The target is the UPF0102 protein BCAN_A0183 from Brucella canis.

Target sequence: MTDLREKKRIAFFRGHSAERLAAFALMLKGFRIVARRYRTRLGEIDLIARRGDLVLIVEVKARASFEAAQFAVTPQAMRRIEAAADLWLQRQTDRARLSLRFDMVAVLPRRWPKHVPAFFTAGHYG

Starting nanobody, numbered sequentially along the chain: EVQLVESGGGVVQPGGSLRLSCVASRILSGSFAMAWYRQTPGNQRDWLATIFLSGNTEYADSVKGRFTVSRDNAKNTVYLQMNSLRPEDTALYYCRDKYYDYWGQGTLVTVSS

In silico complex, binder last:
């Protein structure tokens, strides 16, 4: 019984519900959501958000704890996210002005989403 | 910390050629989208060329056909080959890493008769 309830809570925070809550949290910070579940042959990005010339490439992780959300991101997933972001950037008419930042948003049960700026900088730029 | 170092600038006669280099301090970071810009006194930086992670390239109309951007991932280096140089190409040339918006210090190109 307890395992089933926890499974249902985790499933509720996965998929579209967690992404909507993450998107709302970013919008309150002044970002506009410009794409959701952006799919390419090279990879998929959960959210793309923009504030001025700053573009966030966002991975959303719905987990029971922040530690679990942090461990859910792998180097292979990061490389696929970077490849998808490269394709997205090429389609933007103002791409010459844009800068990208790779962020995570952790969605935790009964807590406000935790936005982690530049979460994916380890291994690329320090 | 990422550092970008441009080199290869100098003085050249009209019609001449130069090759600029931009070396990134981190091997892994050298594969993301990189771009070249130039700046003349009193003006904003003008975009010239981009090479994407995919290897695709694009150019501003003012330099298309004369400039070529390329990349050597083994050396973590992006190049700008400039041909048929004109006096109006005189500028400070910068490279830029689109990931986290890093810029180099620039290398000066002077085209004069």
């Amino acid at each position: 019984m307890t395992d089933l309830r926890e499974k249902k809570r985790i499933a509720f925070f996965r998929g579209h519900s967690a992404e909507r809550l993450a998107a709302f949290a970013l919008m309150l910070k002044g970002f506009r959501i410009v794409a959701r579940r952006y799919r390419t042959r090279l990879g998929e990005i959960d959210l793309i958000a923009r504030r001025g010339d700053l573009v966030l490439i966002v991975e959303v992780k719905a987990r029971a704890s922040f530690e679990a959300a942090q461990f859910a991101v792998t180097p292979q997933a990061m490389r696929r996210i970077e490849a998808a972001a490269d394709l997205w950037l090429q389609r933007q008419t103002d791409r010459a002005r844009l800068s990208l930042r790779f962020d995570m948003v952790a969605v935790l049960p009964r807590r406000w989403p935790k936005h982690v700026p530049a979460f994916f900088t380890a291994g690329h730029y320090g | 910390e990422v550092q970008l170092v441009e080199s290869g600038g100098g003085v050249v006669q009209p019609g001449g050629s130069l090759r600029l280099s931009c070396v990134a301090s981190r091997i892994l970071s050298g594969s993301f989208a990189m771009a070249w810009y130039r700046q003349t006194p009193g003006n904003q930086r003008d975009w010239l060329a981009t090479i994407f992670l995919s290897g695709n390239t694009e150019y501003a109309d003012s330099v298309k056909g004369r400039f070529t951007v390329s990349r050597d991932n083994a050396k973590n280096t992006v190049y700008l080959q400039m041909n048929s140089l004109r006096p109006e190409d005189t500028a400070l040339y910068y490279c830029r890493d689109k990931y986290y918006d890093y810029w180099g210090q620039g290398t000066l190109v002077t085209v004069s008769s």

Every structure and effect on binding described here comes from computer prediction, not measurement.

## Trial 1: Phe32

The edit changes the binder's phenylalanine 32, a CDR1 residue with no stable target contact, to aspartate. It is predicted to impair binding severely, and the starting design remains the parent. No reliable complex emerges. The ring may support the loop, or a negative charge may be unwelcome near the target's Glu82.

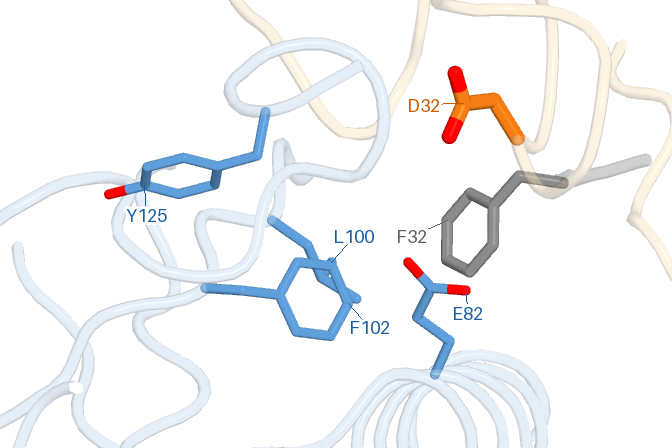
Phenylalanine 32 (old side chain, gray) to aspartate (new, orange), with the target's Glu82, Leu100, Phe102 and Tyr125 in blue. Only one of the repeated predictions is pictured each time, with dashes for its possible hydrogen bonds; the text follows the consensus of the predictions, so the two can differ.

## Trial 2: Phe52

In CDR2, phenylalanine 52 rests against Asp86, Leu89 and Gln90 on a target helix. With the edit to proline, computed binding goes down sharply, and the parent stands. The variant cannot be placed with confidence. Proline removes a broad packing surface and constrains the backbone, and either could be responsible.

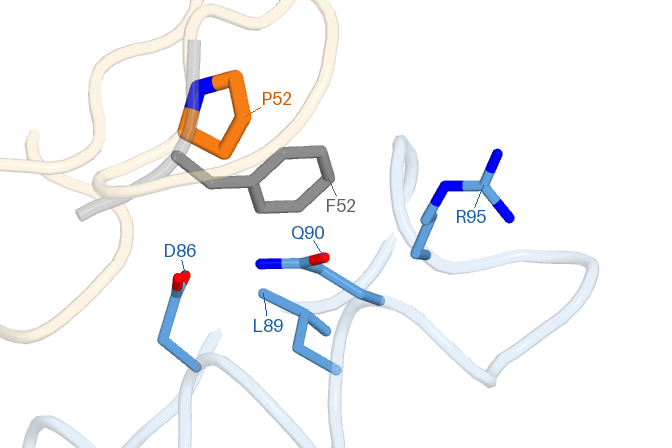
Phenylalanine 52 to proline, with the target's Asp86, Leu89, Gln90 and Arg95.

## Trial 3: Ser54

Serine 54 of CDR2, which hydrogen-bonds to the target's Gln90 and, through its backbone, to Asp86, becomes leucine. The edit is predicted to be tolerated, without a clear gain, and is not adopted. Leucine keeps the backbone bond and exchanges the Gln90 bond for packing on the target's Leu42 and Leu87, apparently an even trade.

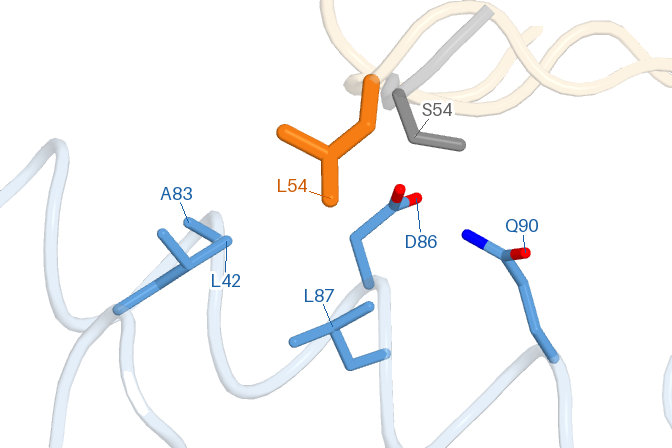
Serine 54 to leucine, with the target's Leu42, Ala83, Asp86, Leu87 and Gln90.

## Trial 4: Ser29

Serine 29 in CDR1 lies against the target's Tyr125 and is changed to phenylalanine. This is predicted to boost binding, and the variant becomes the parent. The new ring also meets Tyr125, while the binder's Phe32 gains packing on the target's Ala85 and Asp86. The benefit may come partly from seating the loop better against the helix.

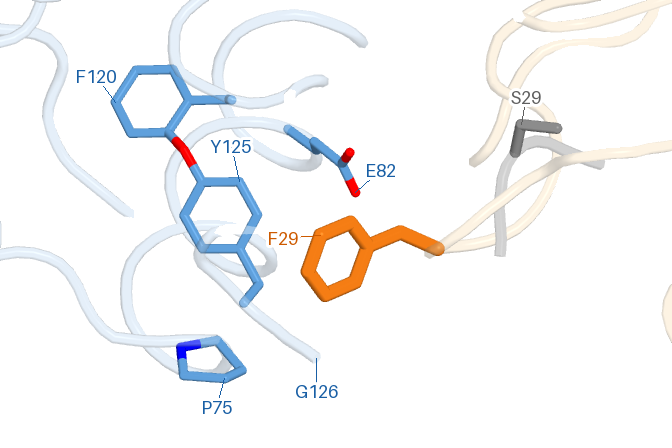
Serine 29 to phenylalanine, the old binder overlaid on the new pose, with the target's Pro75, Glu82, Phe120, Tyr125 and Gly126.

## Trial 5: Ser31

The edit is serine 31 to threonine, at a CDR1 position without a lasting target contact. The variant is inferior by the score and is set aside. Threonine makes no consistent contact either, so the interface does not explain the loss.

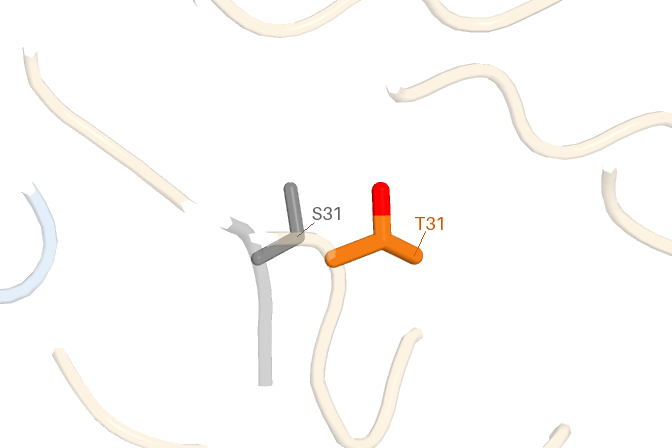
Serine 31 to threonine, with no target residue near enough to show.

## Trial 6: Phe32

In the current parent, phenylalanine 32 nestles among the target's Ala85, Asp86, Leu100 and Phe102. Changing it to tyrosine is predicted to be highly damaging, so phenylalanine stays. No dependable binding mode is found. The mostly nonpolar site may have no room for a hydroxyl, and like the aspartate result, this suggests that polarity is poorly accepted here.

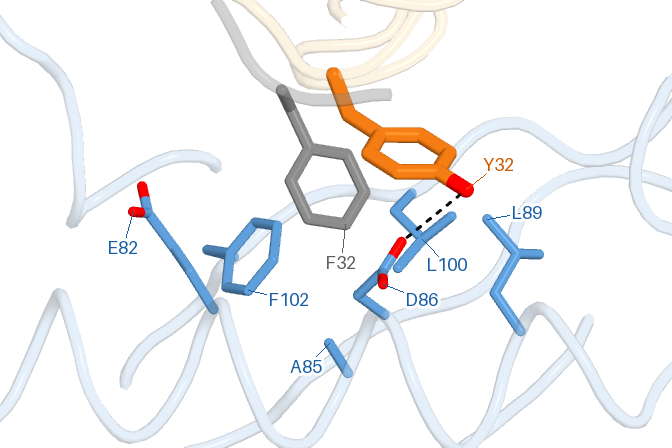
Phenylalanine 32 to tyrosine, with the target's Glu82, Ala85, Asp86, Leu89, Leu100 and Phe102.

## Trial 7: Leu53

Leucine 53 of CDR2 becomes arginine. The leucine packs against the target's Glu82 and Asp86, and its backbone hydrogen-bonds to Asp86. Computed binding falls steeply, and the edit is dropped. Arginine keeps the Asp86 contacts but touches Ala83 instead of Glu82, forming no salt bridge. Despite the acidic neighbors, the position seems to reward nonpolar packing.

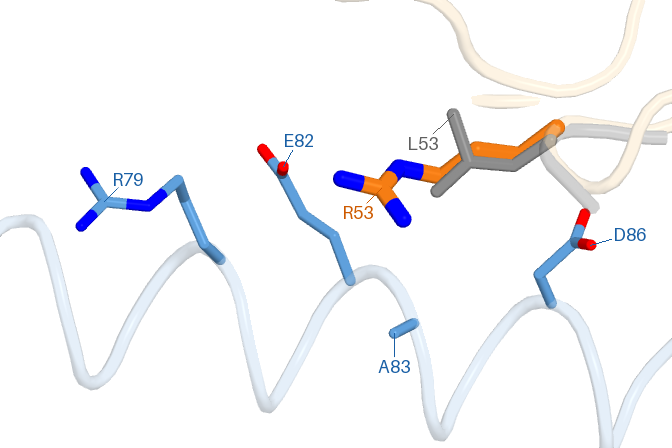
Leucine 53 to arginine, with the target's Arg79, Glu82, Ala83 and Asp86.

## Trial 8: Glu58

Glutamate 58 in CDR2 lies against the target's Arg95 and forms a salt bridge with it. The edit to alanine is predicted to diminish binding greatly, leaving the parent in place. The variant's position on the target is uncertain. Alanine can supply neither the charge nor the reach, which suggests that this ion pair helps anchor the binder.

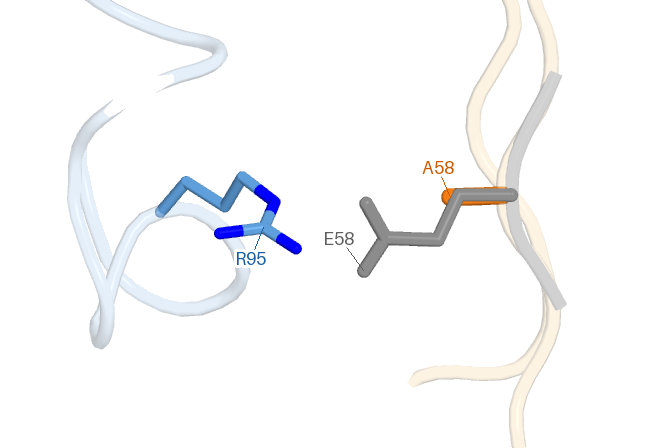
Glutamate 58 to alanine, the variant overlaid on the earlier design's pose, with the target's Arg95.

## Trial 9: Leu53

Leucine 53, lying on the target's Glu82 and Asp86, is now changed to glutamine. Computed binding goes down, and leucine is retained. Glutamine reproduces the local contacts, but the binder's Phe32 loses its packing on the target's Ala85, Asp86 and Leu100. Leucine may help hold the neighboring CDR1 in place.

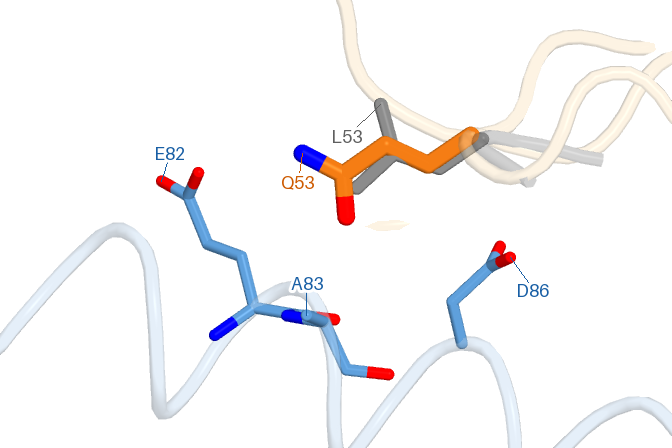
Leucine 53 to glutamine, with the target's Glu82, Ala83 and Asp86.

## Trial 10: Phe29

The edit takes phenylalanine 29, which touches the target's Tyr125, to tryptophan. The variant is far inferior by the score and is discarded. Tryptophan lies on the target's Pro75 and Arg79 instead. The binder's Tyr99 gains contacts with Asp86 and Leu100, while Phe32 loses those target residues and Ala85. The bulkier ring probably unseats CDR1.

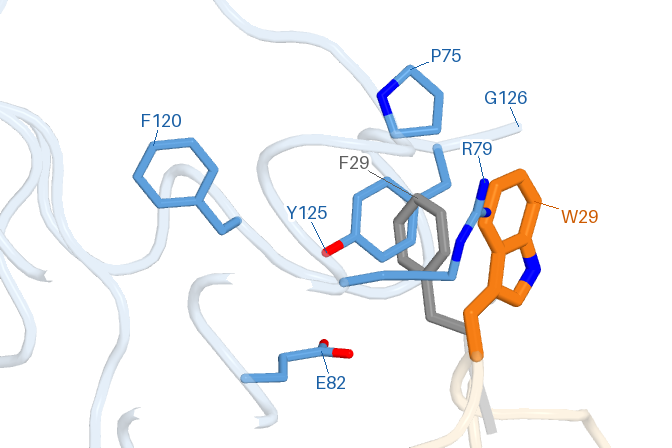
Phenylalanine 29 to tryptophan, with the target's Pro75, Arg79, Glu82, Phe120, Tyr125 and Gly126.

## Trial 11: Ala33

Alanine 33 of CDR1, which only grazes the target's Asp86 and Leu89, becomes glycine. This is predicted to impair binding strongly, and the parent is kept. The binder shifts, and glycine makes no stable contact. Its Tyr99 and Tyr100 gain contacts, but Phe32 again comes away from the target's Ala85, Asp86 and Leu100. Glycine's flexibility may loosen the loop.

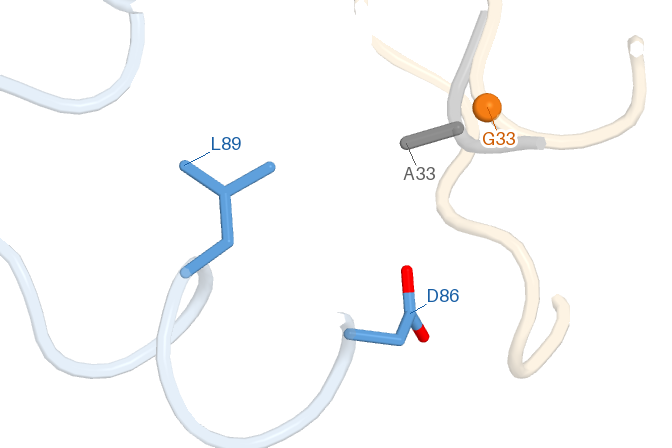
Alanine 33 to glycine, with the target's Asp86 and Leu89.

## Trial 12: Ser54

Serine 54 to leucine is tried again, now in the parent carrying Phe29, where serine still bonds to the target's Asp86 and Gln90. The edit is predicted to be very damaging and is not kept. Leucine makes the same contacts as before, and the binder's Leu53 additionally touches the target's Ala83. These contacts do not explain the difference, but an edit's effect can depend on its background.

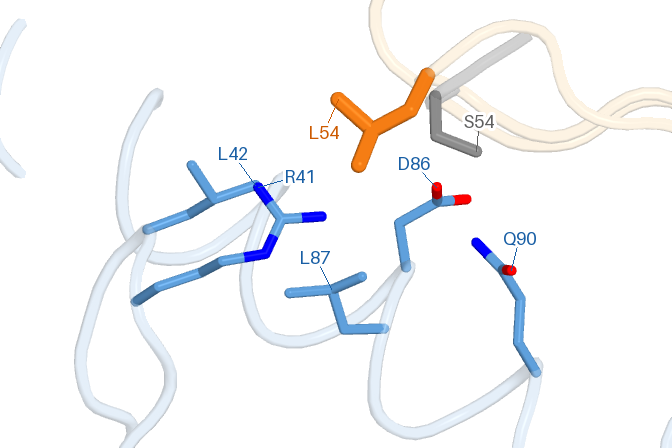
Serine 54 to leucine, with the target's Arg41, Leu42, Asp86, Leu87 and Gln90.

## Trial 13: Asn56

Asparagine 56 in CDR2 hydrogen-bonds to the target's Gln90 and is replaced by tyrosine. Computed binding goes down a long way, so the parent is unchanged. No convincing complex is obtained. A large ring probably cannot reproduce the short amide's hydrogen bond and may crowd the helix.

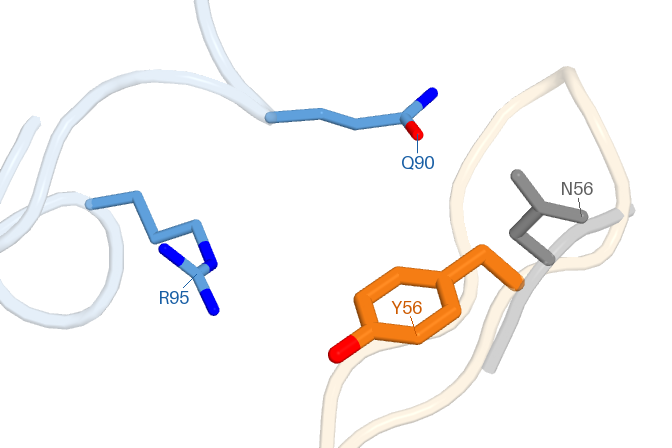
Asparagine 56 to tyrosine, with the target's Gln90 and Arg95.

## Trial 14: Arg96

The binder's arginine 96, in CDR3, hydrogen-bonds to the backbone of the target's Ala96 and Arg97. Its edit to leucine is predicted to diminish binding markedly and is rejected. Leucine holds no regular contact with the target, as might be expected of a shorter side chain with no hydrogen-bond donor to offer the backbone carbonyls.

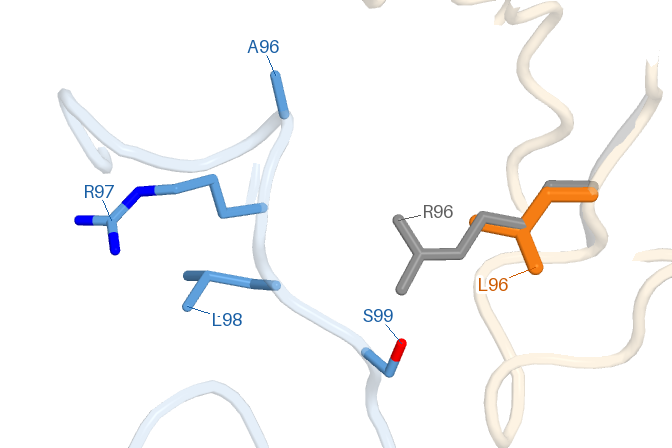
Arginine 96 to leucine, with the target's Ala96, Arg97, Leu98 and Ser99.

## Trial 15: Tyr99

Tyrosine 99 of CDR3, which leans on the target's Phe102 and Thr121, is changed to arginine. The edit is predicted to improve binding greatly, and this variant is the new parent. Arginine still packs against Phe102 and adds a salt bridge to the target's Glu82, while the binder's Arg96 gains a hydrogen bond to the target's Ser99. A long stem with a charged tip appears well suited to an aromatic surface beside an acid.

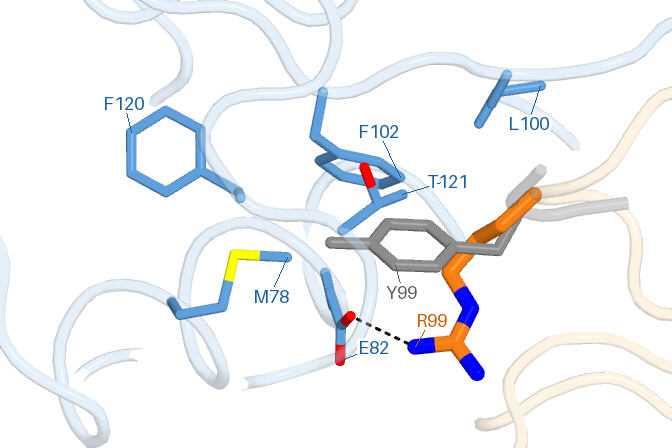
Tyrosine 99 to arginine, with the target's Met78, Glu82, Leu100, Phe102, Phe120 and Thr121.

## Trial 16: Leu53

In the new parent, leucine 53 still covers the target's Glu82 and Asp86, and the edit makes it lysine. By the score the variant is much inferior, and leucine stays. Lysine keeps the packing and the backbone bond but forms no salt bridge. The unchanged contacts leave the loss unexplained, though partly burying an unpaired charge could be costly.

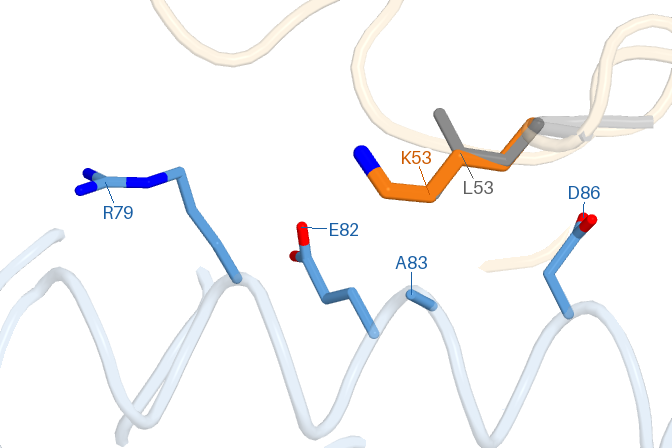
Leucine 53 to lysine, with the target's Arg79, Glu82, Ala83 and Asp86.

## Trial 17: Leu53

Here leucine 53, with the same Glu82 and Asp86 contacts on the target, becomes serine. Computed binding drops heavily, and the parent is retained. Serine's side chain and the backbone of the binder's Ala33 gain hydrogen bonds to Asp86, but the Glu82 packing disappears and Ser54 loses its bonds to Asp86 and Gln90. As with the other polar replacements, leucine's nonpolar bulk seems hard to compensate for.

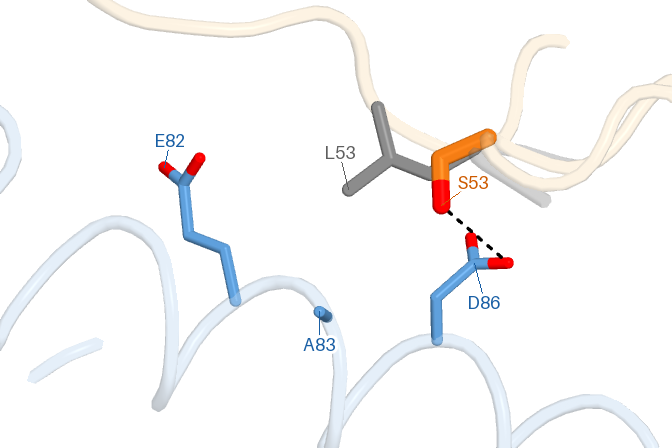
Leucine 53 to serine, with the target's Glu82, Ala83 and Asp86.

## Trial 18: Phe52

Phenylalanine 52, spanning the target's Asp86, Leu89, Gln90 and Arg95, is changed to leucine. This is predicted to be severely damaging and is not carried forward. Leucine reaches only Leu89 and Gln90, while the binder's Leu53 loses Glu82 and its Lys98 loses Leu89. Together with the proline result, this suggests that the site needs the ring's breadth.

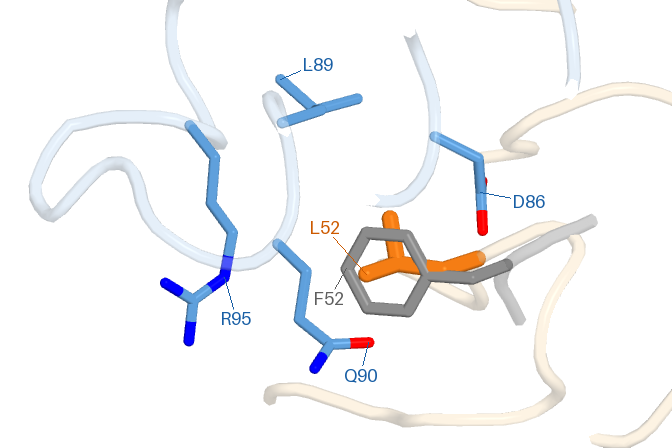
Phenylalanine 52 to leucine, with the target's Asp86, Leu89, Gln90 and Arg95.

## The resulting design

The best design combines serine 29 to phenylalanine with tyrosine 99 to arginine. It is predicted to bind far better than the start, with a confidently modelled interface in which Phe29 now rests on the target's Pro75.

Final sequence: EVQLVESGGGVVQPGGSLRLSCVASRILFGSFAMAWYRQTPGNQRDWLATIFLSGNTEYADSVKGRFTVSRDNAKNTVYLQMNSLRPEDTALYYCRDKRYDYWGQGTLVTVSS

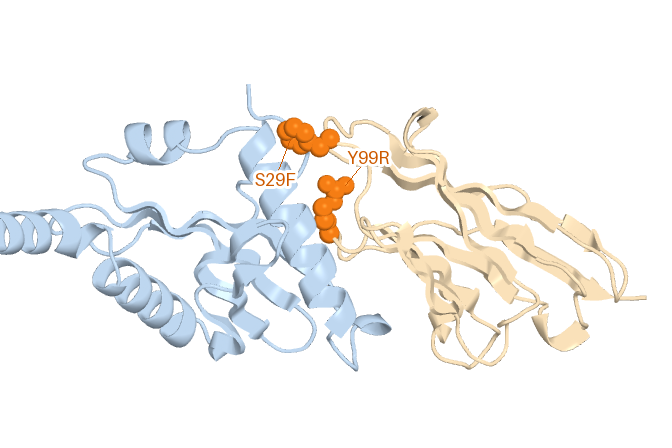
The whole final complex, with the target pale blue, the binder pale orange and the side chains that differ from the start as orange spheres.

## What this target wants

The predictions favor nonpolar packing along the target's helix from Glu82 to Gln90. That means phenylalanine at binder position 32, between the helix and the target's Leu100 and Phe102, with phenylalanine at 52 and leucine at 53. Phenylalanine at 29 and alanine at 33 appear to keep CDR1 seated.

Around this core, they favor well-placed polar partners: Arg99 for the target's Glu82, Glu58 for its Arg95, Ser54 and Asn56 for its Gln90, and Arg96 for its Ser99. The binder's Lys98, Tyr37 and Trp47 also engage the target around Ala96, though none was varied.

The predictions disfavor polar replacements at 32 and 53, smaller side chains at 52, tryptophan at 29, threonine at 31, glycine at 33 and the removal of those polar partners. A nearby acid alone does not justify a positive charge, which is favored at 99, where it forms a salt bridge, but not at 53, where it forms none.